# Tuning a minibinder against a 2OG-Fe(II) oxygenase

The surface covered by this binder combined a short acidic helix, a hydrophobic patch of leucine and tyrosine, and a stretch of strands and loops bearing both positive and negative charges. It belonged to a 2OG-Fe(II) oxygenase from Pseudomonadota.

Target sequence: MNPTPDSPLLQHLVDDIAEQGWSMQSVFLPSDLTGALAAECRARSEAGELAAASVGRGAGQAVREGIRGDHIQWLEPGQSAACDRYLELMDCLRQALNRGLYLGLEDFECHFALYPPGAFYQKHLDRFRDDDRRTVSAVLYLNDDWQPQDAGELRLYLPDGAEREVPPLGGSLVLFLSSDFPHEVLPANRERLSLTGWFRRRA

Starting minibinder, 84 residues: MAESEEERRERREAAANARLARQITREARALIREFVENGGRLSPEGEEKLKELQERLKELRASERAFLARALVDHVQKLVEENQ

The predicted pose of the binder on its target:
Amino acid sequence: MNPTPDSPLLQHLVDDIAEQGWSMQSVFLPSDLTGALAAECRARSEAGELAAASVGRGAGQAVREGIRGDHIQWLEPGQSAACDRYLELMDCLRQALNRGLYLGLEDFECHFALYPPGAFYQKHLDRFRDDDRRTVSAVLYLNDDWQPQDAGELRLYLPDGAEREVPPLGGSLVLFLSSDFPHEVLPANRERLSLTGWFRRRA
Amino acid sequence: MAESEEERRERREAAANARLARQITREARALIREFVENGGRLSPEGEEKLKELQERLKELRASERAFLARALVDHVQKLVEENQ
């Protein structure tokens, strides 16, 4: 069951963005939906449907494993019941962000991301990669039974020089203002799964 | 590689800008709450605060936090204008 834009969960996320520009929620997605999305990501990978991710803009786009090592596939409405449930939930979050912060977010785009063991994504800002419309970054983690020794944290760099490391625990969500928070994906000792996406405003 | 003097200064300026933007955001959200709770009106004190926030926005450097702060202050102004 998806929360409404008025739900306490979504309002807490809105408040965190307003207060600090980022939010972390350890229990965002129900375990059944998390499990279904993880299973779908793995099935698409086994079917060869994920592609090595590129960096850069337009003609400068290239796969650069020394910069990022994930394999991705974009979500589109109608691909599966689990994906549609996720996209519906994120549309509720878009509405909550717009109602509370007047950001003018038009849509949400996202992709599965699979990092093989040892793969990483070096420190970067999302706004200058591919799309200047990107306003809020959202990462939903799909990993079951993640242990501290598995590593694979998201490291988020804060304006005051502090760092936050977030383990990629299944069902948890990280949100942050896309152009304000440099971040990186540290290498994990196992396969690391996520849904990575962006809320975008009109150009 | 060690952070240069220029990089430390820029980081401090970015942090100060983020703090100012956060303060403006917080205060603008409070004005929106006042507007809603008072049946579509700001108090005279609230209207003076809005003017203050508009002046403080001029001190912000471009960033997404600054955009968010501006969006909220602009929305308060729009609410006031539509209620006239």
């Amino acid at each position: 069951m998806n929360p409404t834009p008025d739900s306490p969960l979504l309002q807490h996320l809105v408040d965190d963005i307003a207060e600090q520009g980022w939010s972390m929620q350890s229990v965002f997605l129900p375990s059944d939906l998390t499990g279904a999305l993880a299973a779908e990501c793995r099935a698409r990978s086994e079917a060869g449907e994920l592609a090595a991710a590129s960096v850069g803009r337009g003609a400068g786009q290239a796969v650069r494993e020394g910069i990022r090592g994930d394999h991705i596939q974009w979500l589109e409405p109608g691909q599966s019941a689990a994906c549609d449930r996720y996209l519906e939930l994120m549309d509720c979050l878009r509405q909550a962000l717009n109602r509370g912060l007047y950001l003018g977010l038009e849509d949400f785009e996202c992709h599965f991301a699979l990092y093989p063991p040892g793969a990483f994504y070096q420190k970067h800002l999302d706004r200058f990669r591919d799309d200047d419309r990107r306003t809020v970054s959202a990462v939903l983690y799909l990993n079951d039974d993640w242990q501290p020794q598995d590593a694979g944290e998201l490291r988020l760099y804060l304006p005051d020089g502090a760092e936050r490391e977030v383990p990629p625990l299944g069902g948890s969500l990280v949100l942050f203002l896309s152009s304000d928070f440099p971040h990186e994906v540290l290498p994990a000792n196992r396969e690391r799964l996520s849904l990575t996406g962006w809320f975008r405003r009109r150009a | 590689m060690a952070e240069s003097e220029e990089e430390r200064r820029e980081r401090r300026e970015a942090a100060a800008n983020a703090r100012l933007a956060r303060q403006i955001t917080r205060e603008a959200r409070a004005l929106i709450r006042e507007f809603v709770e008072n049946g579509g009106r700001l108090s005279p004190e609230g209207e003076e605060k809005l003017k203050e926030l508009q002046e403080r926005l001029k001190e912000l450097r471009a960033s997404e936090r600054a955009f968010l702060a501006r969006a909220l202050v602009d929305h308060v102004q729009k609410l006031v204008e539509e209620n006239q």

The binder's first helix lay along the target's Asp15, Ala18 and Glu19. Its third helix ran from the target's Leu177 and Asp180 to the patch formed by Leu101, Tyr102 and Leu103. Each variant was made from, and compared with, the best design so far, called the incumbent. Every structure and effect on binding here came from computation, not experiment.

## 1. L68Y and H75S

The L68Y and H75S variant was predicted to lower affinity sharply. In the starting binder, Leu68 had rested against the target's Leu103, and His75 against its Tyr102. The variant could not be placed reliably on the target. A bulky tyrosine may have crowded the patch, or serine may have been too short to cover it, but the effects could not be separated.

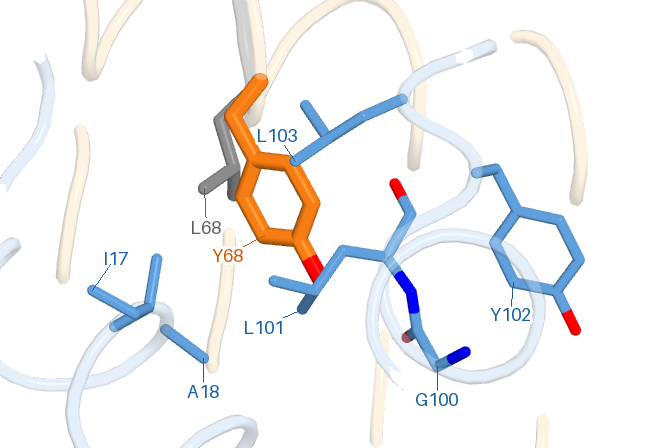
L68Y overlaid on the earlier pose, with the old side chain gray, the new one orange and target residues, including Ile17 and Leu103, blue. In every panel, a dashed line is a polar contact in that particular model; the text goes by what most predictions agree on, which may be fewer bonds.

## 2. I32F and R65S

With I32F and R65S, the complex was expected to form much less readily. The binder's Arg65 had hydrogen-bonded to the backbone of target Ala18 and leaned on Leu177. Serine gave up both contacts, although it added a hydrogen bond to target Asp180. Phe32 only grazed the target's Tyr102, where isoleucine had packed, and binder Glu64 lost a hydrogen bond to target Ser179. Lost packing at either substituted position could have contributed.

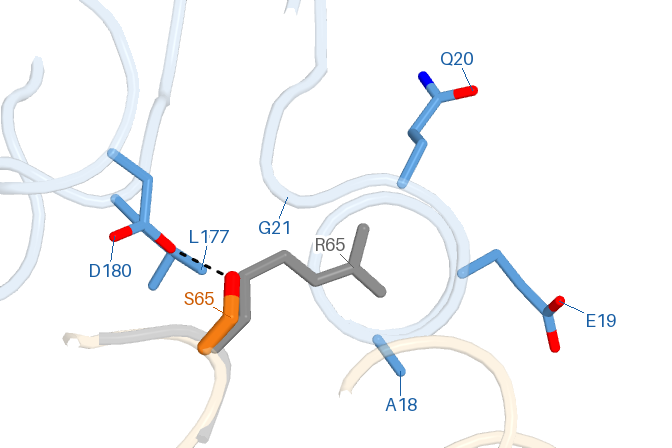
R65S beside target Ala18, Leu177 and Asp180.

## 3. R65M and L72H

Judged against the incumbent, R65M with L72H improved predicted binding, and both substitutions were carried forward. Methionine kept the packing against target Leu177 and the backbone hydrogen bond to Asp180, suggesting that arginine's long hydrocarbon stem had mattered more than its charged tip. His72 covered the target's Leu101 and Tyr102, as leucine had. Elsewhere, binder Arg29 gained a hydrogen bond to the backbone of target Gly100, and binder Leu68 reached target Ile17.

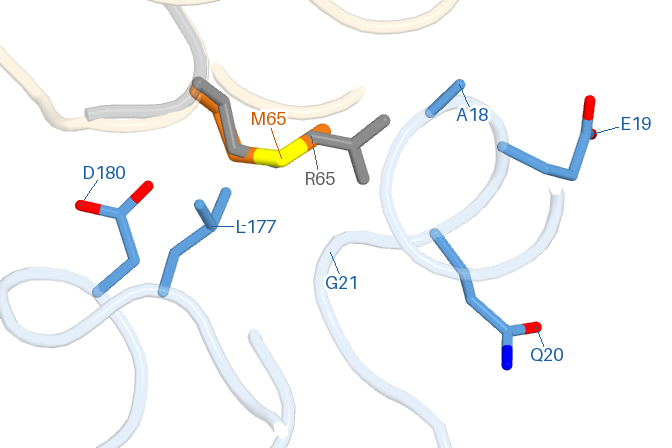
R65M beside target Ala18, Gln20, Leu177 and Asp180.

## 4. R22Q and A71Y

In the R22Q and A71Y variant, modelled recognition of the target was far poorer. Arg22 had lain against target Glu19, and Ala71 against target Tyr102, but now no dependable binding arrangement emerged. Tyrosine may not have fitted where alanine sat, and removing a positive charge beside the acidic helix could also have hurt.

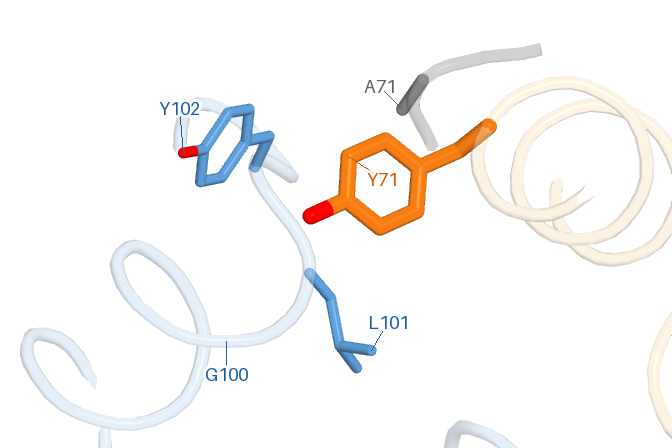
A71Y near target Gly100, Leu101 and Tyr102.

## 5. F67M and H75Q

The F67M and H75Q variant showed essentially unchanged predicted binding, so the incumbent stayed. Met67 took over phenylalanine's contacts with target Leu103 and Arg201, while Gln75 replaced histidine against target Tyr102. Some packing shifted around the binder's Glu64 and Ala71. Neither substituted position seemed to need a ring, since flexible side chains of similar reach covered the same residues.

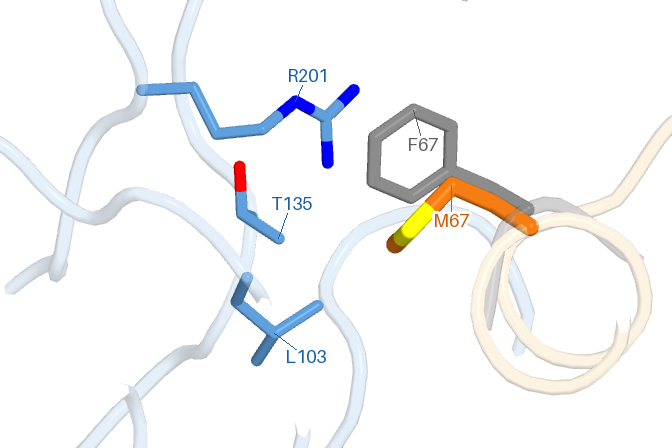
F67M beside target Leu103, Thr135 and Arg201.

## 6. R26K and F67V

The R26K and F67V pair was computed to roughly preserve affinity, and was not adopted. Lys26 failed to maintain arginine's salt bridge to target Glu19, and the short Val67 only brushed target Leu103 and Arg201. Both interactions had looked useful in the structure, yet they faded at little apparent cost.

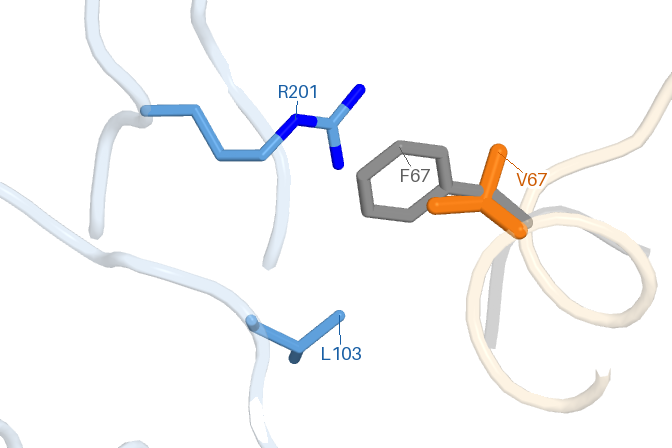
F67V beside target Leu103 and Arg201.

## 7. R26A

After R26A, the complex was expected to form about as readily as before, and the incumbent kept its arginine. Alanine removed the salt bridge to target Glu19, while binder Arg22 exchanged its packing on that residue for a hydrogen bond to its backbone. This single substitution indicated that the bridge was dispensable, perhaps because water competes well for exposed charges.

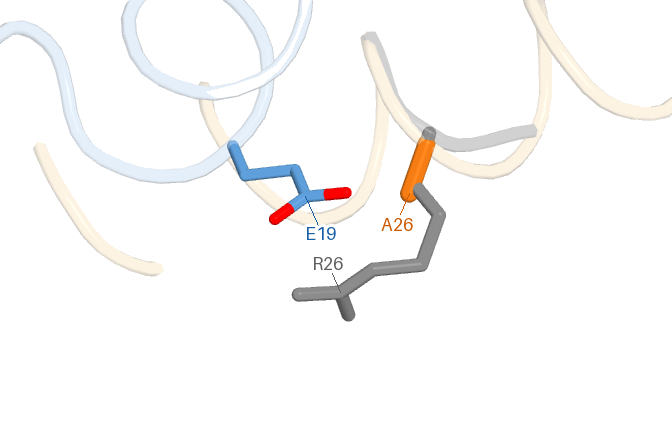
R26A opposite target Glu19.

## 8. R26Y and R29Q

Compared with the incumbent, R26Y with R29Q greatly diminished predicted binding. Besides Arg26's bridge to target Glu19, the pair removed a side chain with several jobs: Arg29 had formed a salt bridge with target Asp15, packed against Ala18 and hydrogen-bonded to the Gly100 backbone. The variant's position on the target became uncertain. Since position 26 had tolerated alanine, R29Q was the likelier cause, though tyrosine could have brought problems of its own.

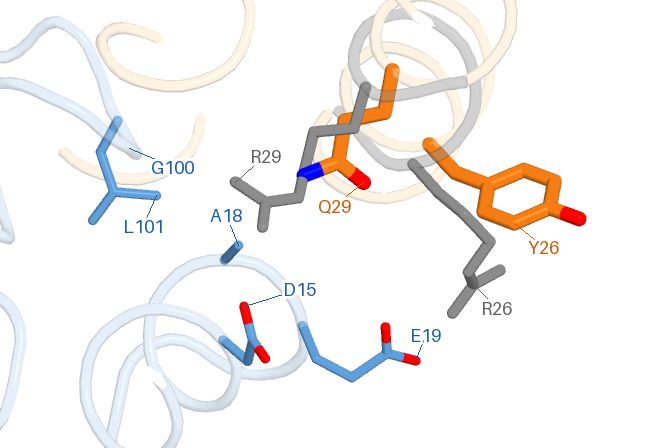
R26Y and R29Q near target Asp15, Ala18, Glu19 and Gly100.

## 9. R29E and S63D

With R29E and S63D, computed recognition was much poorer. Glutamate put a negative charge where binder Arg29 had paired with target Asp15. Aspartate added another where binder Ser63 had lightly touched target Ser179 and Asp180. Repulsion was plausible at both sites, but there was no trustworthy model of the complex to distinguish them.

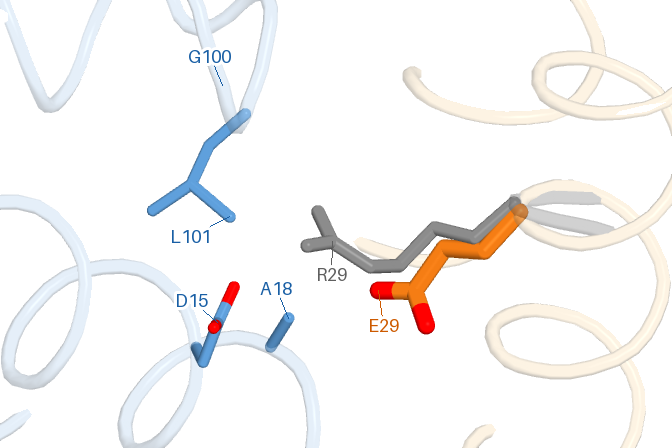
R29E overlaid on the earlier pose, near target Asp15, Ala18 and Gly100.

## 10. E64L

The E64L variant showed severely reduced binding in the prediction. In the incumbent, Glu64 had formed salt bridges with the target's Arg127 and Arg201, hydrogen-bonded to Ser179 and packed against Thr135 and Leu177. With leucine, the binder found no convincing placement. A branched, nonpolar side chain probably suited this crowded polar site poorly, taking up room without offering hydrogen bonds.

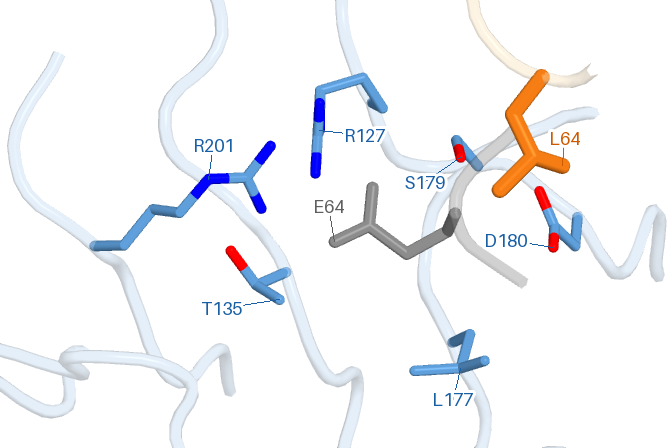
E64L overlaid on the earlier pose, among target Arg127, Leu177, Ser179 and Arg201.

## 11. R29A and A71M

The R29A and A71M variant was predicted to be strongly affinity-lowering. Alanine lacked the reach and charge for Arg29's links to target Asp15 and Gly100, while methionine added bulk where Ala71 had met target Tyr102. No reliable complex resulted. Every replacement of Arg29 so far had fared badly, although each had come with a second substitution.

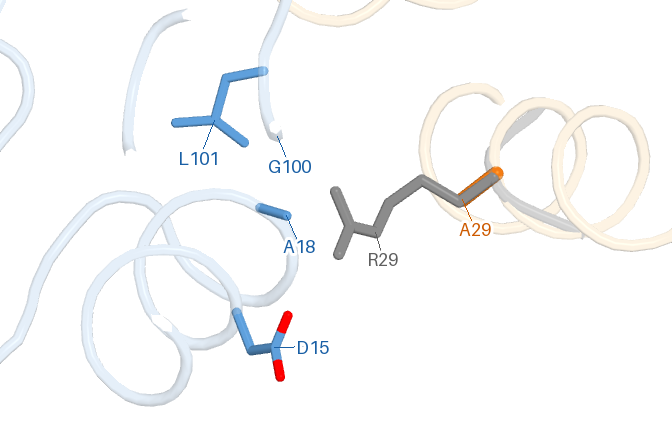
R29A overlaid on the earlier pose, near target Asp15, Ala18 and Gly100.

## 12. E64K

With E64K, the complex was expected to form more readily, and this variant became the incumbent. Lysine gave up glutamate's bridges to the target's arginines, instead pairing with target Asp132 and hydrogen-bonding to the Arg134 backbone. Packing against target Thr135 and Leu177 survived, as did the backbone hydrogen bond to Asp180. The charge reversal probably worked because this site offered partners of both signs, and lysine's slender chain could reach a new set.

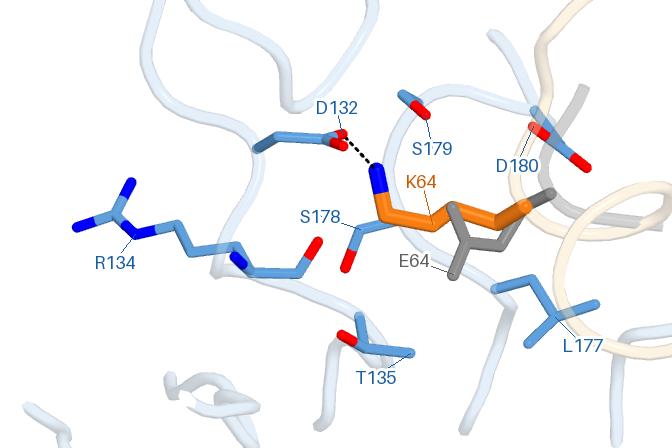
E64K among target Asp132, Arg134, Thr135, Leu177 and Asp180.

## 13. A2E and Q54R

Judged against the new incumbent, A2E with Q54R made no real difference to predicted binding, and neither was kept. Binder position 2 lay in a loop and position 54 in the second helix, and neither had lasting contact with the target before or after. A contact between binder Ala15 and target Pro159 disappeared without evident consequence.

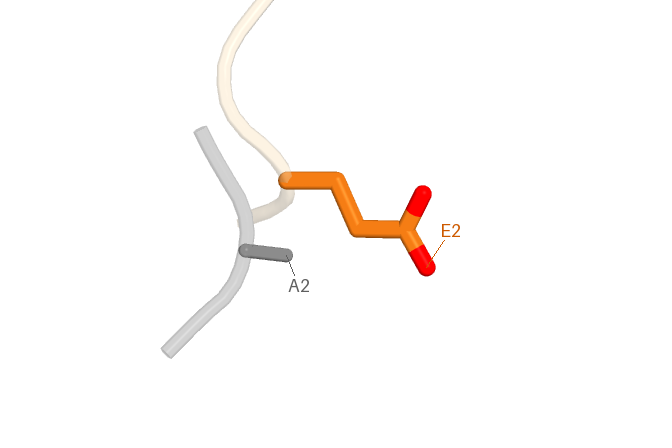
A2E with the old binder overlaid on the new pose and no target residue close enough to draw.

## 14. Q54R

In the Q54R variant, modelled recognition was intact but no better, leaving the incumbent in place. Neither glutamine nor arginine engaged the target from the second helix. Seeing this substitution alone made it unlikely that the previous pair had concealed two opposing effects.

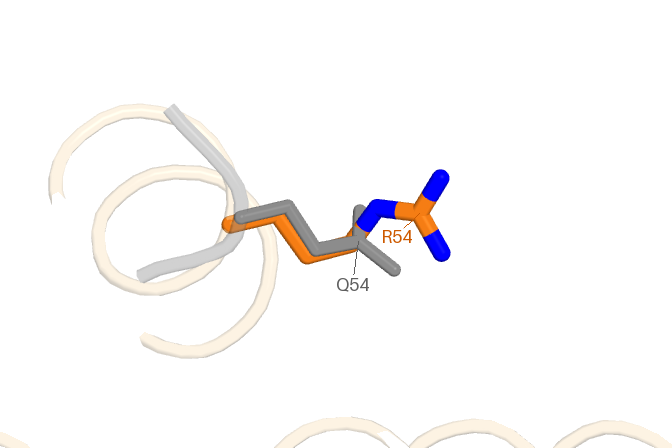
Q54R, with no target residue near enough to show.

## 15. I32P and K64G

The I32P and K64G variant showed about the same predicted binding and was not carried forward. Pro32 lost contact with target Tyr102, and Gly64 made only backbone hydrogen bonds, to target Ser179 and Asp180. Meanwhile, binder Leu68 reached target Leu177, and binder His72 hydrogen-bonded to the backbone of target Gly100. Those gains may have compensated, but the contacts did not fully explain why two residues that usually destabilize helices were tolerated.

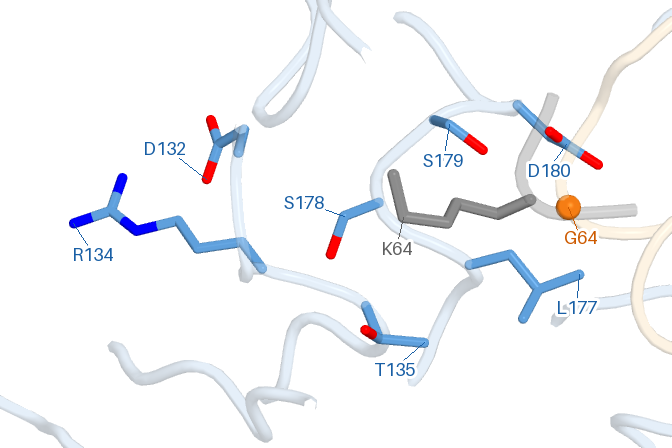
K64G near target Asp132, Ser179 and Asp180.

## 16. K64Q and A71Y

Together, K64Q and A71Y were computed to lower affinity greatly. Neutral glutamine could not reproduce Lys64's salt bridge to target Asp132, and the model settled on no clear arrangement. However, the glycine variant had managed without that bridge, and A71Y had also appeared in the poor fourth variant. Crowding near target Tyr102 was therefore a reasonable, though unproven, explanation.

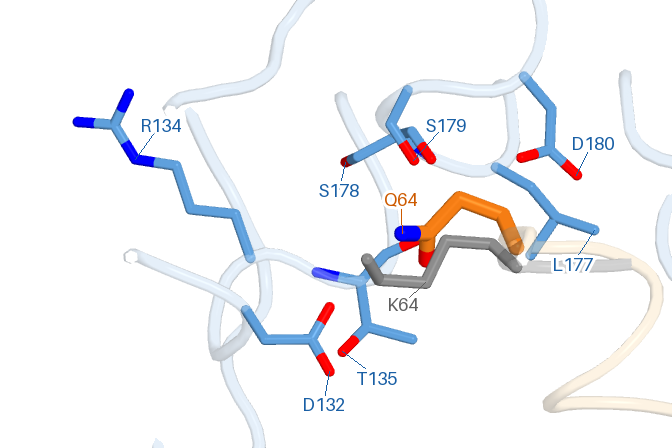
K64Q overlaid on the earlier pose, near target Asp132, Arg134 and Asp180.

## 17. R26N and K64R

With R26N and K64R, the complex was expected to form far less readily. Arg64 hydrogen-bonded to the backbones of target Asp132 and Arg134, but lost the salt bridge and brought its positive charge close to target Arg201. Asn26 scarcely reached target Ala18 and Glu19, and binder Met65 lost contact with target Gln20. Given the earlier tolerance of R26A and of the glycine variant, repulsion seemed a better explanation than missing bridges, although K64R was not tested alone.

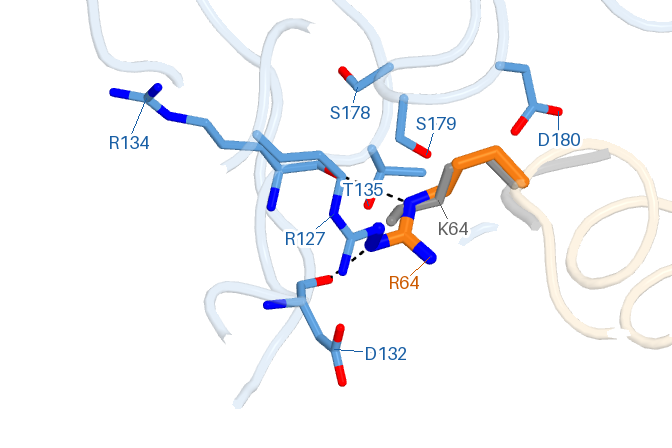
K64R among target Arg127, Asp132, Arg134 and Asp180.

## 18. A18W and H72I

Relative to the incumbent, A18W with H72I improved predicted binding, and both were kept. The binder's Ala18 had touched only target Pro159. Tryptophan retained that contact, packed against target Gln20 and hydrogen-bonded to its backbone, a combination suited to a broad ring carrying an NH group. Ile72 stayed on target Leu101 but left Tyr102. Binder Ala71 also lost contact with that tyrosine, and binder Arg29 lost its bond to target Gly100. The tryptophan's added contacts may have outweighed these losses, though the more hydrophobic residue at 72 could also have helped.

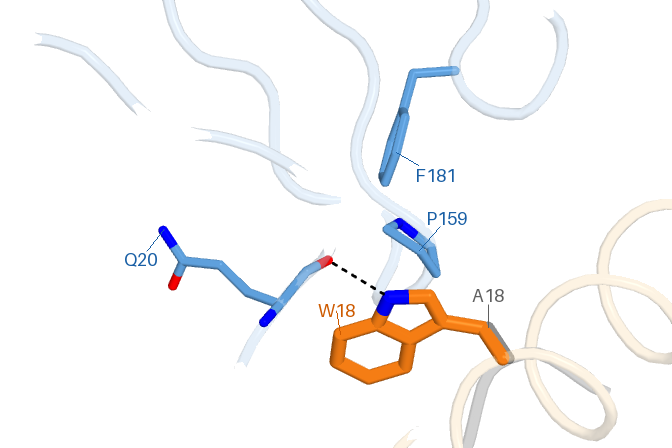
A18W beside target Gln20, Pro159 and Phe181.

## What this target wants from a binder

The best design was variant 18, which carried A18W, E64K, R65M and L72I relative to the start. It was predicted to bind far better than the starting design, with a confidently modelled interface.

Final sequence: MAESEEERRERREAAANWRLARQITREARALIREFVENGGRLSPEGEEKLKELQERLKELRASKMAFLARAIVDHVQKLVEENQ

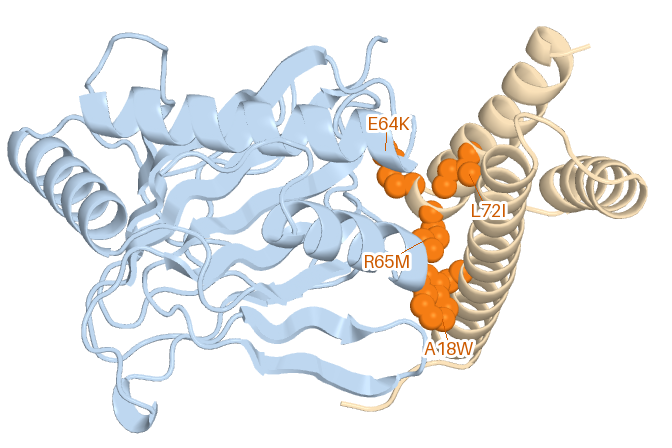
The whole final complex, with the target pale blue, the binder pale orange and side chains that differ from the start as orange spheres.

On the binder's first helix, the predictions favored arginine at 29, facing target Asp15, and tryptophan at 18, against target Gln20 and Pro159. On the third, they favored a hydrophobic face, with Met65 on target Leu177, Leu68 among target Ile17, Leu101 and Leu103, and Ile72 on target Leu101. These preferences all came from paired substitutions. The one isolated gain was lysine at 64, a slender, charged side chain able to pack while reaching polar partners.

Binder positions 26 and 67 accepted smaller residues despite their contacts, and substitutions away from the interface made little difference. The predictions disfavored leucine at 64 and, with the uncertainty of paired changes, arginine at 64, serine at 65, tyrosine at 68, bulky residues at 71 and every tested replacement of Arg29.